# Mutations in a minibinder against Trueperella shikimate kinase

The only tryptophan in this shikimate kinase from Trueperella lay on a strand beside a patch of alanine-rich helices and acidic side chains. A 72-residue minibinder was modelled against that surface. All structures and binding changes came from computer prediction, and none was measured at the bench.

Target sequence: MSAIFLIGAPGTGKSAVVGELAKLGFTAADVDAAVAAAHGYSLEDFYVLLAPEQRKVLVAEALSDFLDDVDSDPAGRWALAIPSDALGDSLDDPEHVPVRERLRVGTVVKLTADLSTLVTRNGLIGQRSATLVMPRKEFRLMLGARDEVYDAVADRIYDTTRRDVAELAKELVGLV

Starting binder sequence: LSPEEKLLLQKDRAIRNLSRDMKNSPSAYFGDAGDPGSGSSEAEDELAVREVYPAVLRHIKKSFKRRIEALQ

In silico complex, binder last:
Amino acid sequence: MSAIFLIGAPGTGKSAVVGELAKLGFTAADVDAAVAAAHGYSLEDFYVLLAPEQRKVLVAEALSDFLDDVDSDPAGRWALAIPSDALGDSLDDPEHVPVRERLRVGTVVKLTADLSTLVTRNGLIGQRSATLVMPRKEFRLMLGARDEVYDAVADRIYDTTRRDVAELAKELVGLV
Amino acid sequence: LSPEEKLLLQKDRAIRNLSRDMKNSPSAYFGDAGDPGSGSSEAEDELAVREVYPAVLRHIKKSFKRRIEALQ
Repeated sequence: MSAIFLIGAPGTGKSAVVGELAKLGFTAADVDAAVAAAHGYSLEDFYVLLAPEQRKVLVAEALSDFLDDVDSDPAGRWALAIPSDALGDSLDDPEHVPVRERLRVGTVVKLTADLSTLVTRNGLIGQRSATLVMPRKEFRLMLGARDEVYDAVADRIYDTTRRDVAELAKELVGLV
Repeated sequence: LSPEEKLLLQKDRAIRNLSRDMKNSPSAYFGDAGDPGSGSSEAEDELAVREVYPAVLRHIKKSFKRRIEALQ
């Protein structure tokens, strides 16, 4: 099984790394972008306009579709950017264990970046981002809670604060 | 239009939008925001589109199949 699953907070570079892996011949998807497209939303509108409860159901369905595709293509090389909230906000959330177990078929790579970089990349300088609608203080608390969740699942951790994404993707090819 | 016919039109639109975006704005699917300094060429973008489009298209088709079946 040659699958790379990218996890991490918004702004850590998951979509960019998935795109670079696609350039290297991986079958690839950003699961967030795909589900938004399937429902006629831009990614921003998907996160801003849908009720969180409805959005989580659609995200879970999309993730299951892609993971089923991975399971049914054992000779393929896959790269998926996993939605940042797919593993829950705590280890006790009901979605955490089921999603974690599904990701075990591949290599789970956590991307991190400095808080100031994540704030900038998510556009929180204006108190709003394309994929997040929350104050900086709440964003920081969310990051802290989710670090425990991501660390429980990750096989590898990479900091993207000052990293060339194309160079990182080439390094990830060696993991599969 | 019936609910099923509305969904089929929405499916066709989603597929046309995907095809257009893959041709005109492939970076929408490759993290154009907050990129840590990576650049890409048009040739590299074309390779990436080839590897992303089938996966996203399959998801769109599965999603609409479920929605249409739910009308039963």

The binder's third helix made most of the starting contacts, running from target Lys23 past the strand at Ala28 to His39, Asp65 and Asp69. Its second helix and the following loop added a few more. Each variant was built on the working design, meaning the best one so far, and compared with it. All mutations were in the binder.

Design 1. Owing to Ser40→Asp and Ala48→Trp, the complex was predicted to weaken greatly. Binder Ser40, in a loop, had grazed target Lys23, and Ala48, on the third helix, had rested against the same lysine. The variant could not be placed reliably on the target. An indole may have been too large for a space that suited a methyl group, but its effect could not be separated from that of the aspartate.

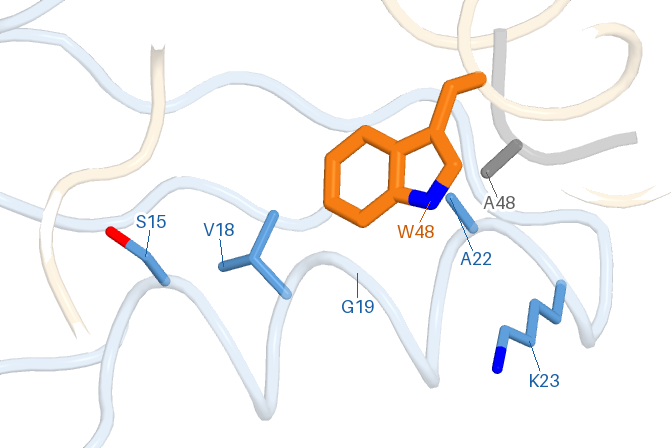
Ala48→Trp beside target Ser15, Val18, Gly19, Ala22 and Lys23, with the old side chain in gray, the new one in orange and target residues in blue. In every panel, a dashed line is a polar contact in that particular model; a bond that most other predictions lack is treated as absent in the text.

Design 2. The modelled interaction of the Ser38→His and Arg67→Tyr variant lost much of the working design's strength. Binder Ser38 had only brushed target Glu20, Asp164 and Ala166. Binder Arg67 had been more engaged, lying against target His39 and hydrogen-bonding to both that residue and the Ala38 backbone. No dependable binding arrangement emerged. Loss of the arginine's hydrogen bonds seemed the likelier cause, although this pair did not isolate it.

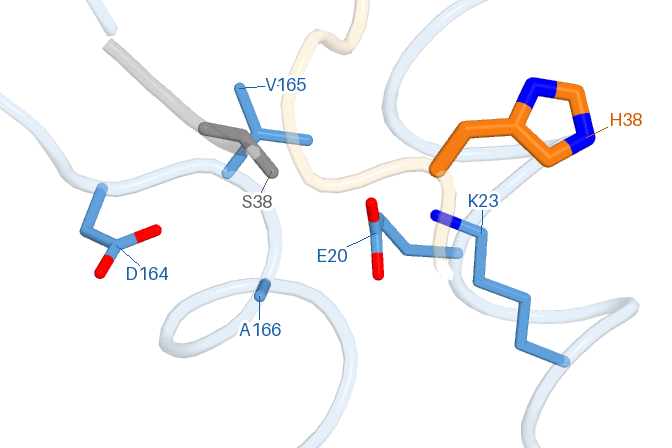
Ser38→His, with the variant overlaid on the earlier design's pose, near target Glu20, Lys23, Asp164, Val165 and Ala166.

Design 3. Applied to this binder, Glu51→Asn was predicted to be highly beneficial for binding. On the third helix, Glu51 had nestled against target Ala22, Gly25 and Phe26 and shared a backbone-to-backbone hydrogen bond with target Ala28. Asparagine kept all of this and added a hydrogen bond to the Ala22 backbone, while binder Ser40 gained one to target Lys23. A short amide can donate to a backbone carbonyl where a carboxylate cannot, which plausibly explained the gain. This variant became the working design.

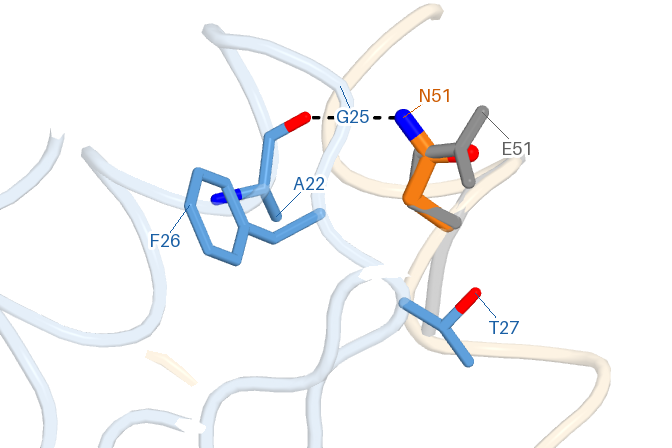
Glu51→Asn with target Ala22, Gly25, Phe26 and Thr27.

Design 4. Predicted binding after Gly39→Ser and His59→Gln was essentially unchanged. Binder loop position 39 made no lasting contact in either form. Binder His59 had sat among target Ala34, Ala62 and Phe66 and hydrogen-bonded to Asp65, and glutamine preserved all but the Ala34 contact. Elsewhere, binder Lys62 gained a hydrogen bond to the target Asp65 backbone, while binder Ala55 lost contact with target Trp78. The amide appeared to be an adequate stand-in for histidine, but neither mutation was kept.

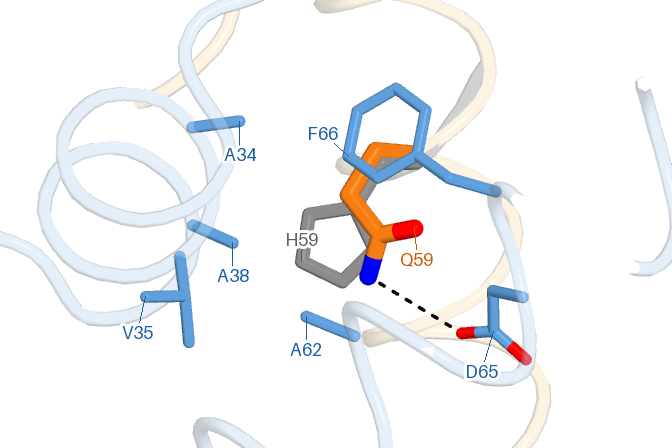
His59→Gln among target Ala34, Val35, Ala38, Ala62, Asp65 and Phe66.

Design 5. With Val52→Phe, the computed complex weakened sharply. Binder Val52, on the third helix, had lain against target Ala28 in the strand. Phenylalanine touched both that residue and target Ala29, so lost contacts did not explain the result. The ring was probably too bulky for a place where helix and strand came close together.

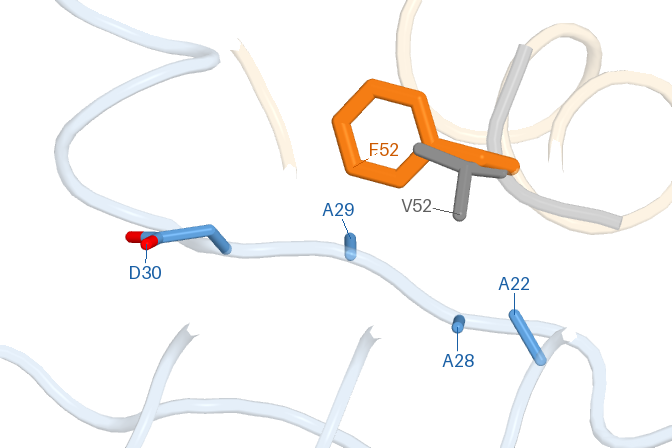
Val52→Phe facing target Ala22, Ala28, Ala29 and Asp30.

Design 6. The interaction made by the Arg66→Lys and Arg67→Leu variant was predicted to fall far below that of the working design. Binder Arg66 had formed salt bridges with target Glu61 and Asp65, next to the hydrogen bonds from binder Arg67 to target Ala38 and His39. The variant's position on the target was too uncertain to read new contacts. Lysine retained a positive charge, whereas leucine had no side-chain donors, so suspicion fell more on position 67 without clearing position 66.

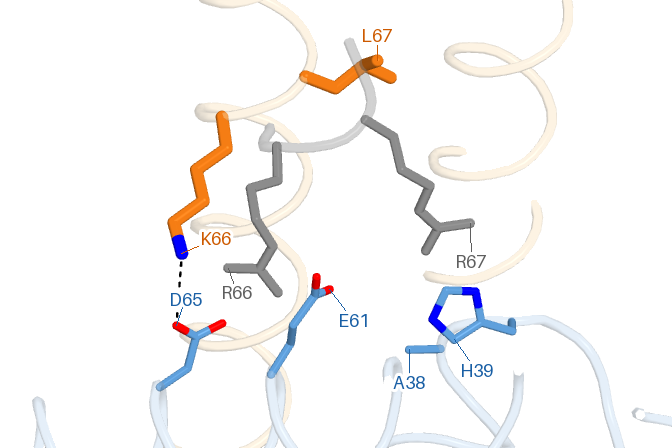
Arg66→Lys and Arg67→Leu with target Ala38, His39, Glu61 and Asp65.

Design 7. Applied together, Ala48→His and Phe64→Leu were predicted to be severely detrimental to binding. In the working design, binder Ala48 sat against target Ala22, and binder Phe64 only skimmed target Ala38. The variant settled into no trustworthy orientation. As with tryptophan in design 1, crowding at position 48 was a reasonable suspect, though each substitution had come with a second mutation.

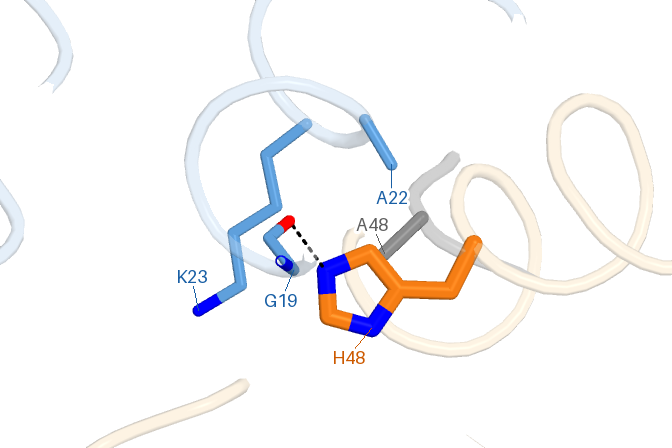
Ala48→His near target Gly19, Ala22 and Lys23.

Design 8. Binding after Ala28→Gln and Asp45→Ile was computed to improve. Binder position 28, on the second helix, made only glancing contact with target Ala33 before and after. Binder Asp45 had grazed target Lys23, while isoleucine made no consistent contact, and binder Leu47 eased away from that lysine. The contacts did not explain the gain. An effect on the binder's own helices was possible, and neither mutation could be credited alone. Both were carried into the working design.

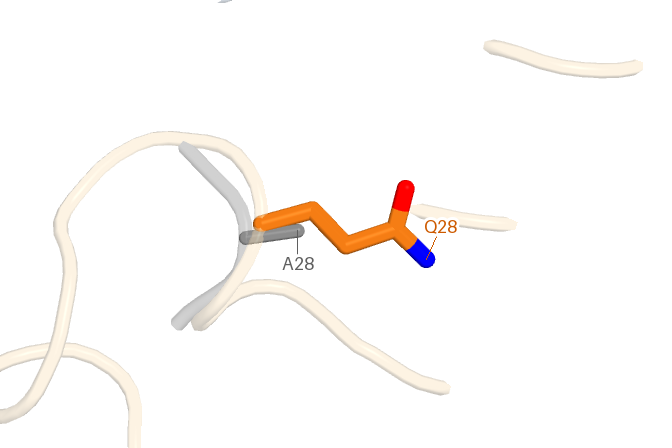
Ala28→Gln in the binder, with no target residue close enough to be drawn.

Design 9. With His59→Tyr, the modelled complex held about as well as before. Tyrosine gave up the hydrogen bond to target Asp65 but kept contact with Ala34, Ala62 and Phe66 and spread over Val35, Ala38 and Asp65. Binder Ala55 lost its contact with target Phe66. Broader packing may have offset these losses, and the histidine's hydrogen bond appeared dispensable. The working design kept His59.

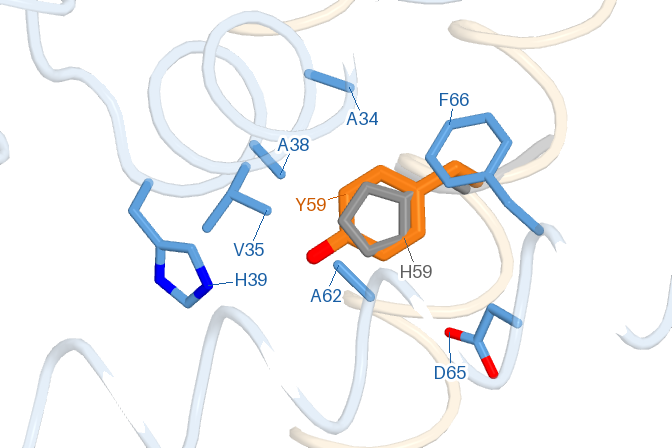
His59→Tyr among target Ala34, Val35, Ala38, His39, Ala62, Asp65 and Phe66.

Design 10. The Arg67→Ile variant lost a great deal of predicted binding strength against the working design. Arginine had reached target His39 and the Ala38 backbone from late in the third helix, whereas the short, branched isoleucine found no stable partner. This single mutation pointed to a need for length and hydrogen-bond donors here, consistent with the tyrosine and leuticine-like nonpolar replacement in designs 2 and 6.

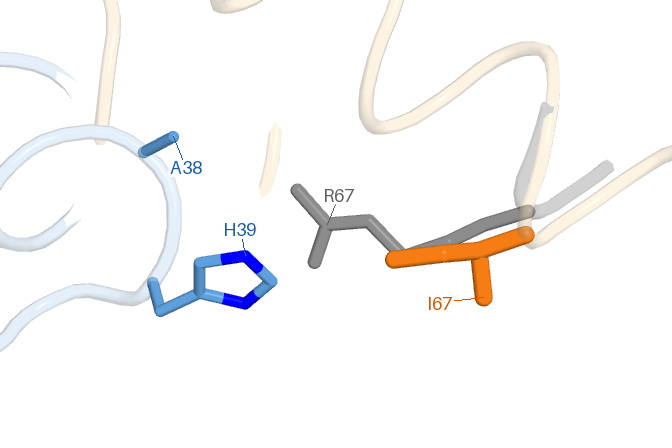
Arg67→Ile beside target Ala38 and His39.

Design 11. In this binder, Leu47→Ile was predicted to be neutral for binding. Leucine had lightly touched target Ala22 and Lys23, and isoleucine leaned more firmly on Lys23. Exchanging similar hydrophobic side chains at the margin of the interface seemed to matter little, and Leu47 stayed.

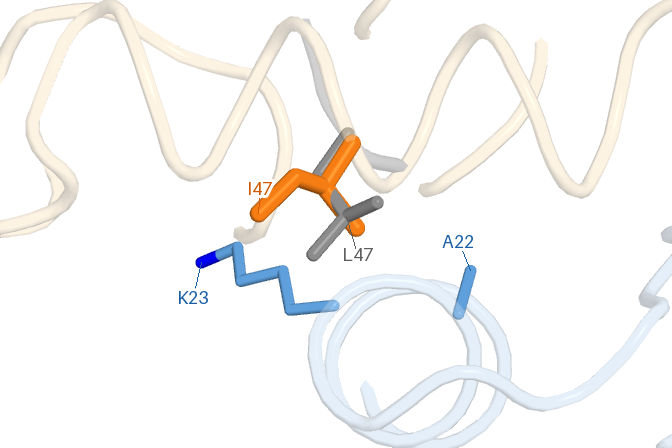
Leu47→Ile next to target Ala22 and Lys23.

Design 12. Expected binding after Asn51→Ile was greatly reduced. Isoleucine touched target Gly25 and Thr27, but lost the packing against Ala22 and Phe26 and the hydrogen bonds to the Ala22 and Ala28 backbones. One helical turn away, binder Ala55 parted from target Phe66 and Trp78. Taken with the original glutamate, this suggested that the site preferred a compact, neutral hydrogen-bond donor to either an acid or a branched hydrocarbon.

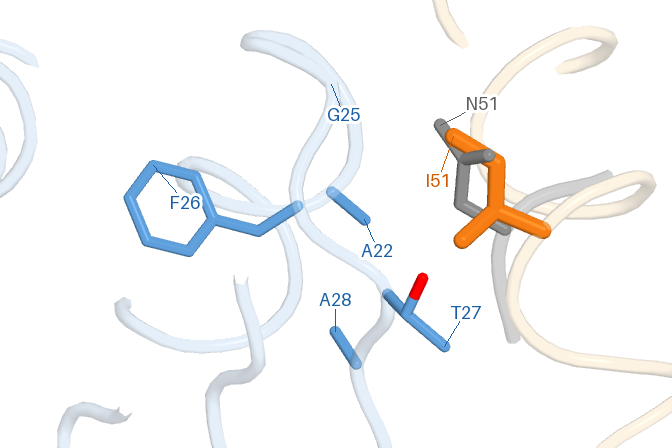
Asn51→Ile with target Ala22, Gly25, Phe26, Thr27 and Ala28.

Design 13. Following Arg58→His, the complex was predicted to remain about as strong. Binder Arg58 had made a salt bridge with target Asp69, and histidine replaced it with a hydrogen bond to the same residue. Binder Lys62 also gained a hydrogen bond to the target Asp65 backbone. A polar partner for Asp69 was apparently enough at position 58, but the mutation offered no advantage and was set aside.

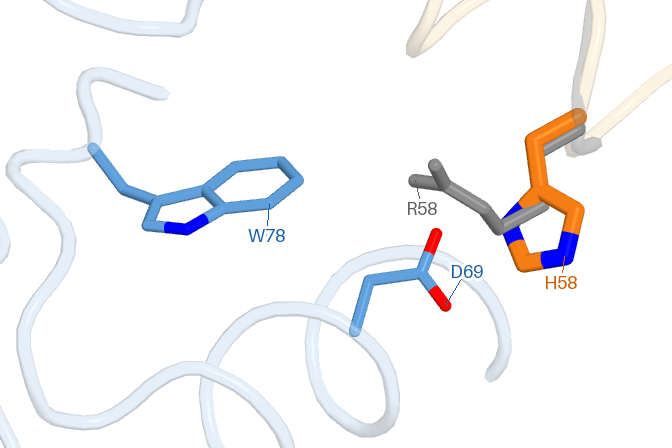
Arg58→His near target Asp69 and Trp78.

Design 14. The computed interaction of the His59→Arg variant was far weaker than that of the working design. Arginine formed a salt bridge with target Asp69 and touched Ala34, Asp65 and Phe66, but lost the Ala62 contact and the hydrogen bond to Asp65. Binder Ala55 separated from both target Phe66 and Trp78. Glutamine and tyrosine had each kept Ala62 and cost Ala55 only part of its aromatic packing. The long, charged side chain therefore seemed to disturb the fit more than a salt bridge could repay.

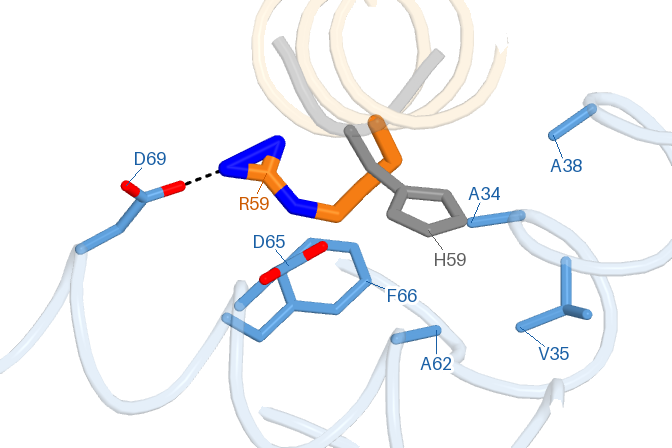
His59→Arg among target Ala34, Val35, Ala38, Ala62, Asp65, Phe66 and Asp69.

Design 15. Introduced as a pair, Asp32→Leu and Glu44→Ala were predicted to be neutral for binding. Binder Asp32, in the loop, had brushed target Ala16, and leucine held no persistent contact. At binder position 44, alanine rested on target Lys23, which glutamate had scarcely reached in the working design. Neither acid appeared important to the interface, and the pair was not adopted.

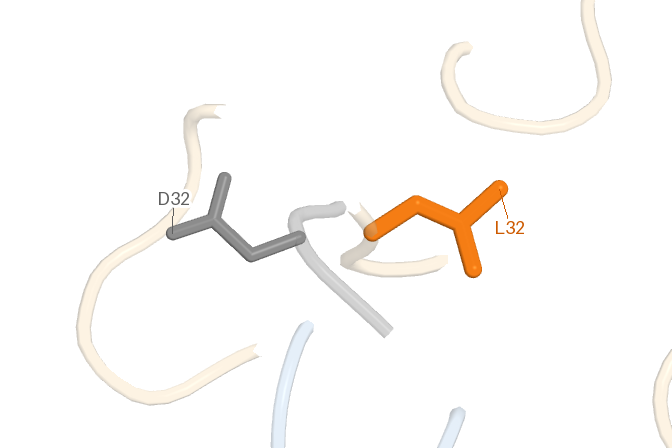
Asp32→Leu, with no target residue near enough to be shown.

Design 16. Modelled binding after Phe30→Leu improved. Both side chains lay against target Gly19 from the binder's second helix, so the contacts offered no explanation. Glycine leaves a helix backbone exposed, and the smaller leucine may have fitted that shallow surface more comfortably. Leu30 joined the working design.

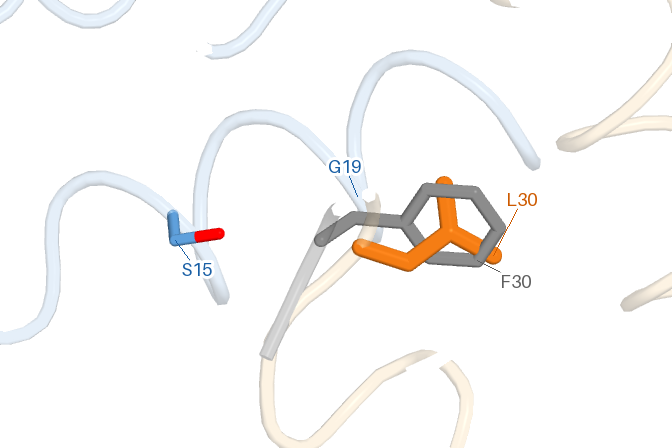
Phe30→Leu beside target Ser15 and Gly19.

Design 17. Owing to Ala55→Glu and Phe64→Ile, the complex was predicted to weaken drastically. Binder Ala55 had tucked against target Phe66 and Trp78, while binder Phe64 had only marginal contact with target Ala38. No reliable placement was obtained for the variant. Pushing a larger, charged group against the aromatic patch was a likely cause. However, both designs that replaced Phe64 fared poorly, so a role for that residue, perhaps in the binder's fold, remained possible.

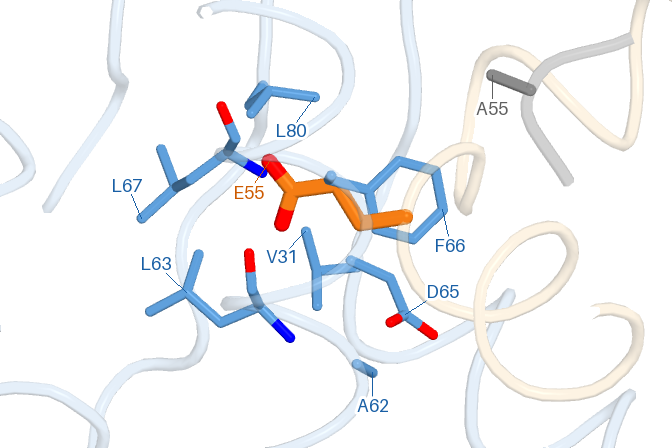
Ala55→Glu, with the variant overlaid on the earlier design's pose, near target Val31, Ala62, Leu63, Asp65, Phe66, Leu67 and Leu80.

The best design overall was design 16, which carried Ala28→Gln, Phe30→Leu, Asp45→Ile and Glu51→Asn. It was predicted to bind far better than the starting binder, and its interface was modelled with confidence.

Final binder sequence: LSPEEKLLLQKDRAIRNLSRDMKNSPSQYLGDAGDPGSGSSEAEIELAVRNVYPAVLRHIKKSFKRRIEALQ

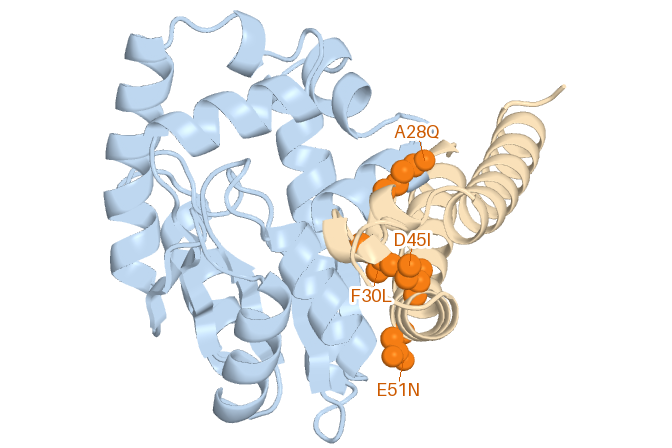
The whole final complex, with the target in pale blue, the binder in pale orange and the side chains that differ from the start as orange spheres.

The predictions favored a binder whose third helix was held by hydrogen bonds at two well-separated points: Asn51 at the target backbone around Ala22 and Ala28, and Arg67 at target Ala38 and His39. Between them, they favored a modest side chain such as valine at binder position 52. Alanine also appeared to suit positions 48 and 55, although that evidence came from paired mutations. Binder position 59 accepted histidine, glutamine or tyrosine, all of which reached target Ala62 and Phe66. Binder Arg58, Lys62 and Arg66 complemented target Glu61, Asp65 and Asp69, with histidine serving about equally at 58. Elsewhere in the binder, leucine was preferred to phenylalanine at 30, and Gln28 and Ile45 helped as a pair. The predictions argued against bulk where the helix lay close to the target, acidic or branched nonpolar residues at 51, arginine at 59, loss of Arg67 and, less certainly, a charge at 55.